Client: A glutamine on my target, a GntR family transcriptional regulator from Pseudomonadota, sits where my minibinder's helices converge.

Target: MKVSDRIRQSIEQQIREASLLPGDPVDESKLAATHAVSRTPVREALLQLQAQGLLTSLPRGGMVVAKMDVQQLLSMWELLAELESLCARYACERMTNEERKSLQDLHQNTLPIVESNDELGWQQANMAFHEILYRGSRNPYLRQDILRMRTQTGAYRRHAFGAVGRIPASYAMHTDIVKAIIDHDSRQAASAMFLHMSPGHGTRGVTDMIVNMPRDLLN

Starting binder: MTEHERLNREFDRLLREKFATIDEGKARGEIDEPAVWARPERQYMALYRTWRAIRRVEAEEAARA

In silico complex, binder last:
Amino acid sequence: MKVSDRIRQSIEQQIREASLLPGDPVDESKLAATHAVSRTPVREALLQLQAQGLLTSLPRGGMVVAKMDVQQLLSMWELLAELESLCARYACERMTNEERKSLQDLHQNTLPIVESNDELGWQQANMAFHEILYRGSRNPYLRQDILRMRTQTGAYRRHAFGAVGRIPASYAMHTDIVKAIIDHDSRQAASAMFLHMSPGHGTRGVTDMIVNMPRDLLN
Amino acid sequence: MTEHERLNREFDRLLREKFATIDEGKARGEIDEPAVWARPERQYMALYRTWRAIRRVEAEEAARA
């Protein structure tokens, strides 16, 4: 693995985990020192992240983690909902029976997390659920694009499941998706996922995300 | 003022109102009450509808050029 790929992946993880927040500076010299490398692989990693939309150049030089406003977030979410829907359709068409059973088992085994309102446990289970669908879609480019968008919105999504009733509502929508996949109904799988993810529909998670996010993260 | 400008000003106004609602709830320690979420949820749906209207006006203006 190239040194620049290692640096890029480290920064992506920090953005995803919100240890680097929208608007935070990303210093080329500091990164070179931190990773004990020359500036060349650092600059290469930063340019790749900029091309992906995760960093923005400042007029006077340097880079910051990209910020979005609420209209841009809505635009990103409408696209994400369509891609997740397409992913569910492909997964429904292309998953093996063993993979379908694994998805069903994961979903059933998540119930104690839902009943205890375990927010951290739910975030992990939710990602695992979607990851099975991403891999089951058998389209690595679709998976890559979805994950990039989820990384861009990560800081904004941290608070999506804190309100009472959010986790059970999301679990119920996952149940609809699992049923469609077990029934090999790819149109219903896509429709259920779209409803789950859509900024105009779906659970209160999208609403809570916009309601609860720290205002400083917005442009 | 164009329709596009008016809708964007309305969006910004609605957004400020929504954050003010959240700030008031936090100041009163009410954020965990189920009824407190009904108003921010309606405010979000108003924002979403306004956002869709902005996209629609942009499409109409492009078509009339």
């Amino acid at each position: 693995m190239k040194v620049s790929d290692r640096i890029r992946q480290s920064i992506e993880q920090q953005i995803r985990e919100a240890s680097l927040l929208p608007g935070d500076p990303v210093d080329e010299s500091k990164l070179a020192a931190t990773h004990a490398v020359s500036r060349t692989p650092v600059r290469e990693a930063l340019l790749q992240l900029q091309a992906q939309g995760l960093l923005t150049s400042l007029p006077r030089g340097g880079m910051v983690v990209a910020k979005m406003d609420v209209q841009q977030l809505l635009s990103m979410w409408e696209l994400l909902a369509e891609l997740e829907s397409l992913c569910a359709r492909y997964a429904c068409e292309r998953m093996t029976n063993e993979e379908r059973k694994s998805l069903q088992d994961l979903h059933q085994n998540t119930l104690p997390i839902v009943e205890s309102n375990d927010e951290l446990g739910w975030q992990q289970a939710n990602m695992a659920f979607h990851e099975i669908l991403y891999r089951g879609s058998r389209n690595p480019y679709l998976r890559q694009d979805i994950l990039r968008m989820r990384t861009q919105t990560g800081a904004y999504r941290r608070h999506a499941f804190g309100a009472v009733g959010r986790i059970p509502a999301s679990y119920a929508m996952h149940t609809d998706i699992v049923k469609a996949i077990i029934d090999h109904d790819s149109r219903q799988a896509a429709s259920a996922m779209f409803l789950h993810m859509s900024p105009g529909h779906g659970t209160r998670g999208v609403t809570d995300m916009i309601v609860n996010m720290p205002r400083d993260l917005l442009n | 003022m164009t329709e596009h400008e008016r809708l964007n000003r309305e969006f910004d106004r609605l957004l400020r109102e929504k954050f003010a609602t959240i700030d008031e709830g936090k100041a009163r320690g009410e954020i965990d009450e189920p009824a407190v979420w009904a108003r921010p949820e309606r405010q979000y749906m108003a924002l979403y509808r306004t956002w869709r209207a902005i996209r629609r006006v942009e499409a109409e203006e492009a078509a009339r050029a």

Consultant: That is Q71. Residues numbered up to 65 here are the binder's, and higher ones the target's. All structures and binding outcomes are computed, not measured.

Client: The first step is F19->M/M45->L/W51->D. F19, on helix 1, touches R215 and L218. On helix 2, M45 grazes G200, while W51 covers Q71, L74, S75 and E78. Is predicted binding compromised?

Consultant: Yes, severely. No reliable complex emerges. Aspartate plausibly hurts by replacing a broad ring with negative charge near E78.

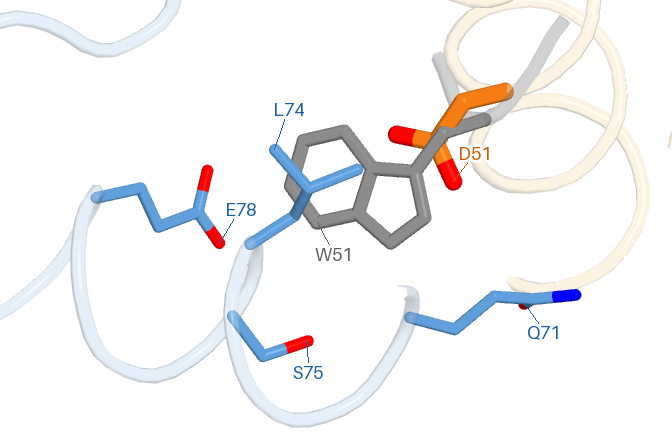
W51->D near Q71, L74, S75 and E78, overlaid on the earlier pose, with old side chains gray, new ones orange and target residues blue. Each close-up shows one of several predicted models, with close polar atoms joined by dashes; the text goes by what most predictions agree on, which may be fewer bonds.

Client: Helix 1's F11 rests on V70, Q71 and L74, and K18 on I210. Is F11->K/K18->R bad news?

Consultant: Yes, predicted binding suffers badly, with no dependable pose. Lysine probably suits the greasy V70 and L74 poorly.

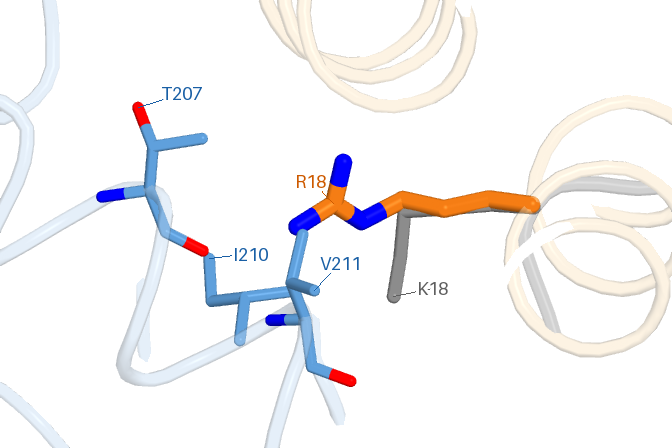
K18->R near I210, overlaid on the earlier pose.

Client: Besides F11, helix 1's L15 touches V70, and helix 2's Y48 lies on P199 and G200. Does F11->Y/L15->K/Y48->L undermine the interface?

Consultant: Yes, heavily, in prediction. Placement becomes uncertain; added polarity near V70 or the lost ring over P199 could be responsible.

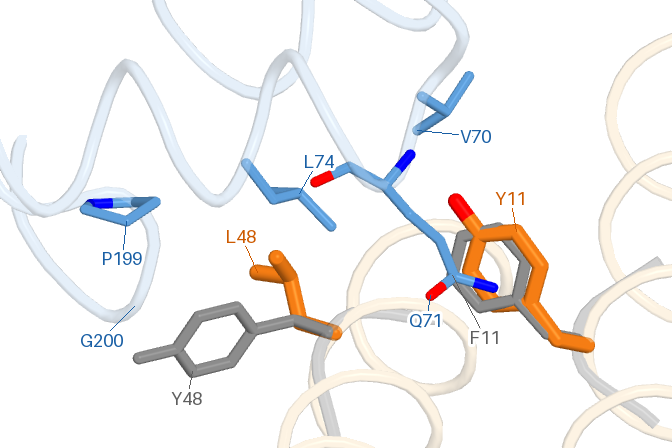
F11->Y/Y48->L near V70, L74 and P199, overlaid on the earlier pose.

Client: Helix 2's R55 just brushes Q71. Does F11->I/R55->A make a weaker binder?

Consultant: Yes, a much weaker one is predicted, without a trustworthy pose. Isoleucine stays hydrophobic, so ring shape may matter, though R55 changes too.

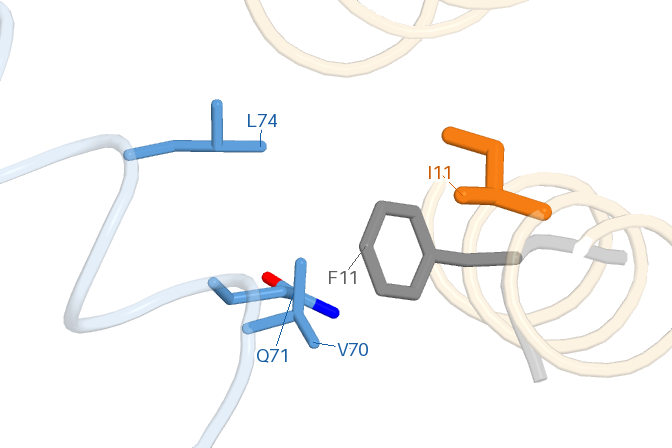
F11->I near V70, Q71 and L74, overlaid on the earlier pose.

Client: On helix 2, W37 contacts A163 and V211, P40 skims V211, and W51 hydrogen-bonds to Q71's backbone. Is W37->F/P40->V/W51->Y an improvement?

Consultant: Yes, a predicted improvement, so all three carry forward. Y51 packs against Q71, L74 and E78 and hydrogen-bonds to S75 and E78, while F37 and V40 make no stable contact. A hydroxyl-tipped ring seems suited to this partly polar patch, though no mutation is isolated.

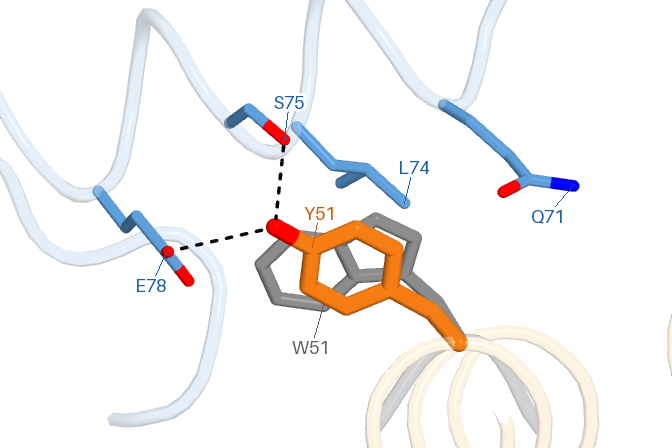
W51->Y beside Q71, L74, S75 and E78.

Client: L15->W/F19->Q/Y51->I alters those contacts, plus the ones at V70, R215 and L218. Does it compromise the best design so far?

Consultant: Yes, predicted binding collapses, leaving no credible pose. Isoleucine cannot supply Y51's hydrogen bonds, and tryptophan may crowd V70.

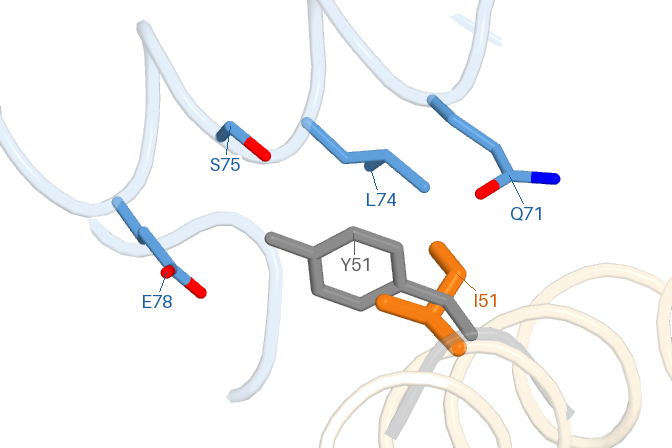
Y51->I near S75 and E78, overlaid on the earlier pose.

Client: Helix 2's Y44 nestles against L74, V206 and I210, hydrogen-bonding to P199's backbone; I54 barely reaches Q71. With F11's patch involved again, is F11->Y/Y44->R/I54->E bad news?

Consultant: Yes, very bad for predicted binding. The pose is unresolved. Arginine probably fits Y44's hydrophobic surroundings poorly, though F11->Y is also suspect.

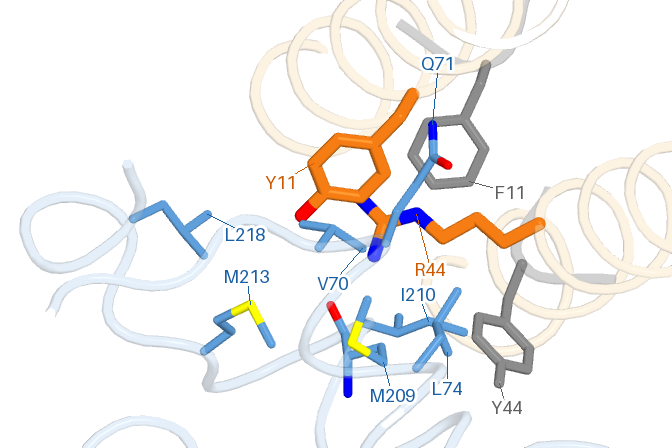
Y44->R/F11->Y near V70, L74 and I210, overlaid on the earlier pose.

Client: K18 leans on I210, and helix 2's E41, initially paired with R204, now lacks a steady partner. Does K18->D/E41->D undermine anything?

Consultant: No, it builds on predicted binding, and both stay. D41 hydrogen-bonds to T207, while D18 hardly touches I210. The shorter acid at 41 may help, but the pair comes together.

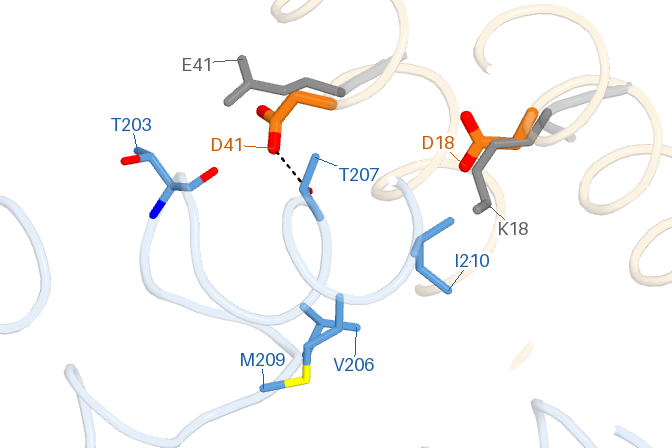
E41->D/K18->D near T207 and I210.

Client: Helix 1's N8 hydrogen-bonds to Q71, F37 now lies on R204, T207 and D208, and Y44 holds P199's backbone. Does N8->Y/F37->A/Y44->F weaken binding?

Consultant: Yes, greatly, by prediction. Y8 keeps the Q71 bond and D41 gains a salt bridge to R204, but A37 scarcely reaches R204, and F44 packs without the backbone bond. Either loss could explain it.

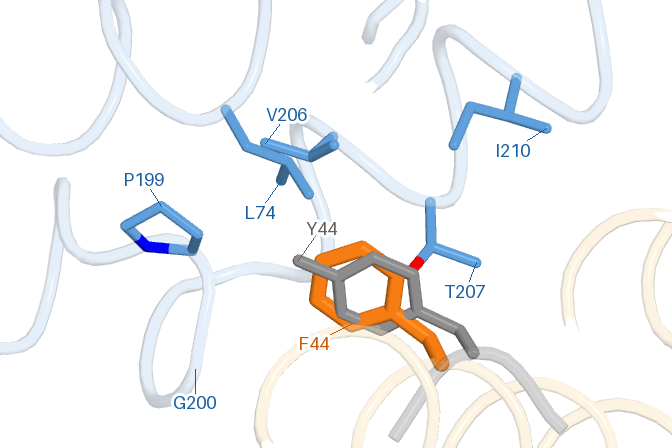
Y44->F among L74, P199, V206 and I210.

Client: F19 currently covers I210, R215 and L218, and R55 hydrogen-bonds to Q71. Is F19->E/R55->V an improvement?

Consultant: No, a large predicted setback. E19 touches only R215, and V55 disengages. Lost hydrophobic cover and the missing hydrogen bond probably both count.

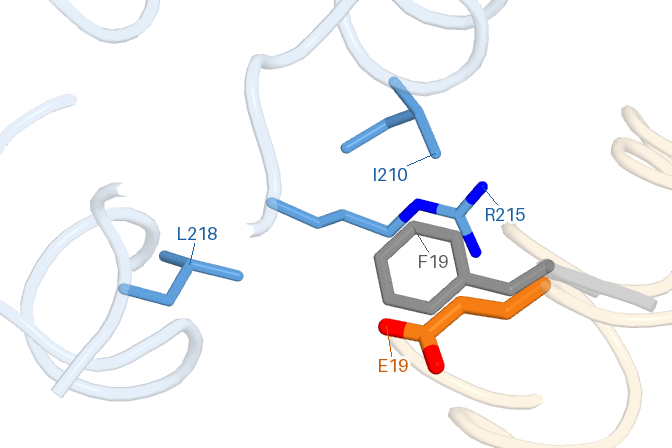
F19->E beside I210, R215 and L218.

Client: D18 grazes I210, and D32, in the binder's loop, touches V164. Does D18->L/D32->Y compromise binding?

Consultant: No, predicted binding improves, and both are kept. L18 packs on I210. Y32 lies across G162, A163 and D208, hydrogen-bonding to D208 and N212. Each seems a better chemical match than aspartate.

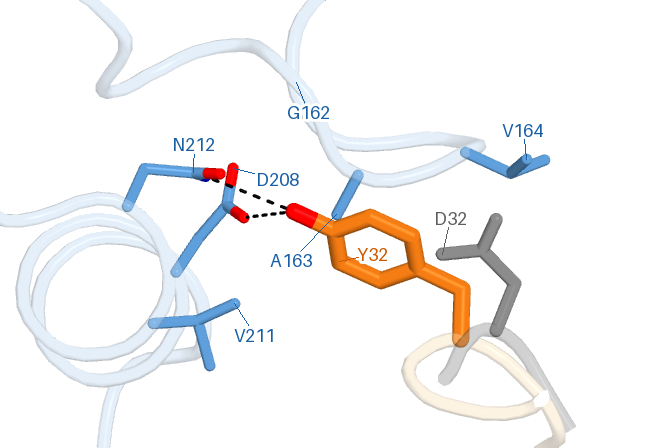
D32->Y near G162, A163, D208 and N212.

Client: On helix 1, I22 contacts I210 and V211, while K26 touches V211 and hydrogen-bonds to its backbone. Is I22->F/K26->D bad news?

Consultant: Yes, predicted binding suffers greatly. F22 keeps only V211, and D26 lets go. I31 also loses V211, and Y32 loses G162 and N212, suggesting that the neighboring loop is unsettled.

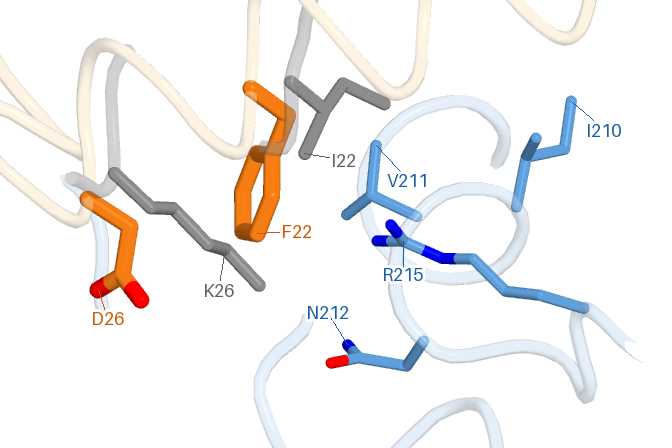
I22->F/K26->D beside I210 and V211.

Client: F11->H/Y32->K/Y44->I changes the rings at V70, D208 and P199, respectively. Does it undermine the fit?

Consultant: Yes, predicted binding drops sharply. H11 retains only Q71, K32 barely meets G162, and I44 touches T207 and I210 without the P199 bond. Reduced aromatic packing is a likely cause.

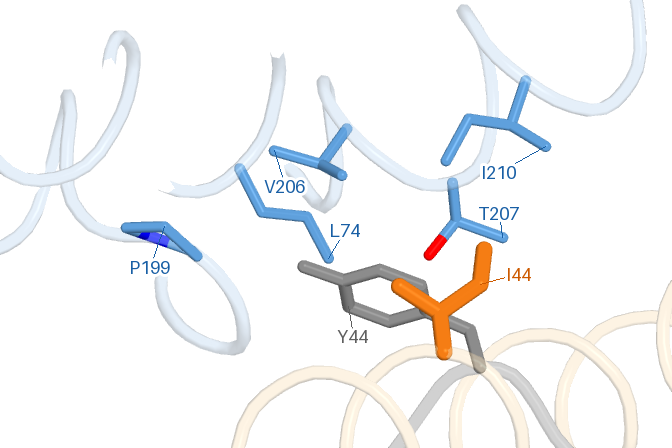
Y44->I near L74, P199, T207 and I210.

Client: F19 sits on R215 and L218, and D41 bonds to T207. Does F19->W/D41->E make a weaker binder?

Consultant: No, predicted binding is about unchanged, so neither is adopted. W19 adds I210, and E41 hydrogen-bonds to T203 and R204's backbone. The contacts don't explain why these additions bring no gain.

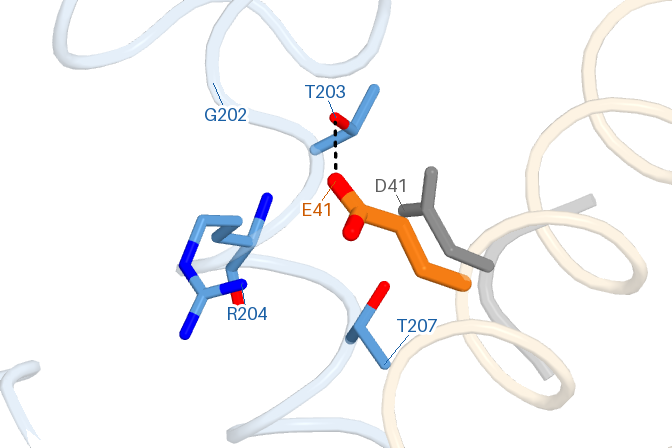
D41->E near T203, R204 and T207.

Client: With F37 on R204, T207 and D208, and D41 on T207, is F37->W/D41->E an improvement?

Consultant: No, it's predicted to be on par, and isn't kept. W37 reaches A163 and V211 and E41 rests on T207, but Y32 loses its hydrogen bonds, perhaps cancelling the benefit.

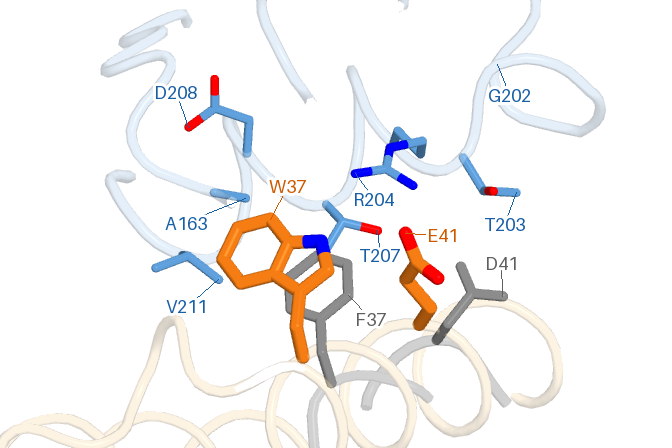
F37->W/D41->E near A163, T207 and V211.

Client: Y44 bonds to P199, helix 2's L47 brushes V70, and Y51 bonds to S75 and E78. Does Y44->W/L47->I/Y51->R compromise binding?

Consultant: Yes, the prediction worsens. W44 preserves the P199 bond, and I47 makes no lasting contact. R51 bonds to S75 and forms a salt bridge with E78, but packs only on L74, and R55 releases Q71. Charge pairing may not replace the ring's coverage.

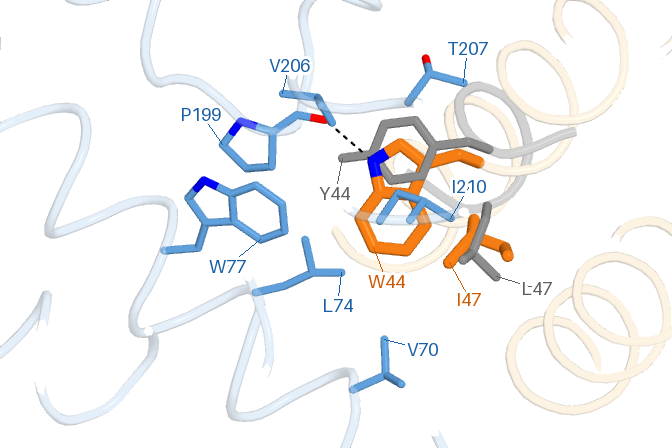
Y44->W/L47->I near V70, L74 and P199.

Client: F19 touches R215 and L218, Y32 bonds to D208 and N212, and F37 covers R204, T207 and D208. Is F19->W/Y32->D/F37->R bad news?

Consultant: Yes, predicted binding suffers. W19 adds I210 again, but D32 retreats to V164. R37 bonds to T207 and pairs with D208, yet sits near the like-charged R204. Since W19 appeared tolerated earlier, repulsion and losing Y32 are likelier culprits.

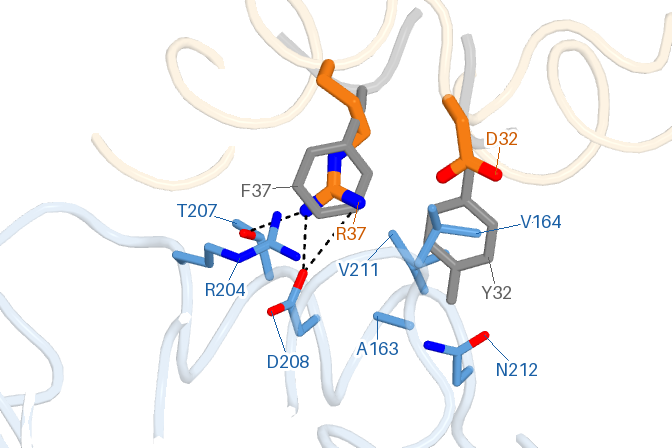
F37->R/Y32->D near V164, R204 and D208.

Client: Which design comes out best?

Consultant: The one carrying K18->L/D32->Y/W37->F/P40->V/E41->D/W51->Y, predicted to bind far better than the start, with a confident interface.

Final binder: MTEHERLNREFDRLLRELFATIDEGKARGEIYEPAVFARVDRQYMALYRTYRAIRRVEAEEAARA

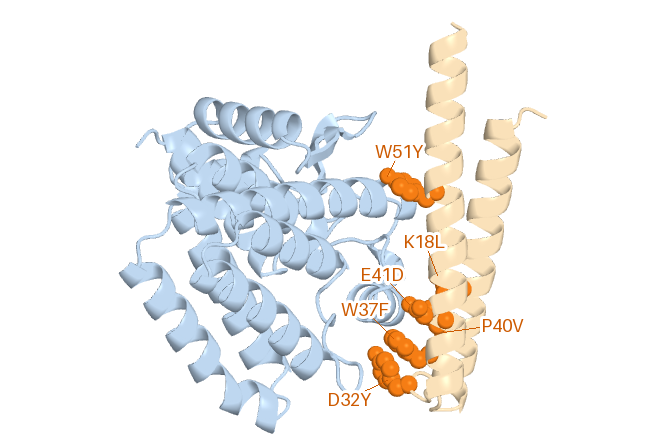
The final complex, target pale blue and binder pale orange, with changed side chains as orange spheres.

Client: What does this target want?

Consultant: The predictions favor a hydrophobic center: F11 and L15 against V70, and L18 and I22 against I210. They favor tyrosines where packing and hydrogen bonding coincide: Y32 at D208 and N212, Y44 at L74 and P199's backbone, and Y51 at S75 and E78. Y48 covers P199, while N8, R55 and K26 provide hydrogen bonds to Q71 or V211's backbone.

Positions 19 and 37 appear to accept phenylalanine or tryptophan, and 41 either acid. Avoid charges on the V70 and L74 patch, and swapping interface rings for small or charged side chains. Because mutations always come in groups, each single-position preference remains an inference.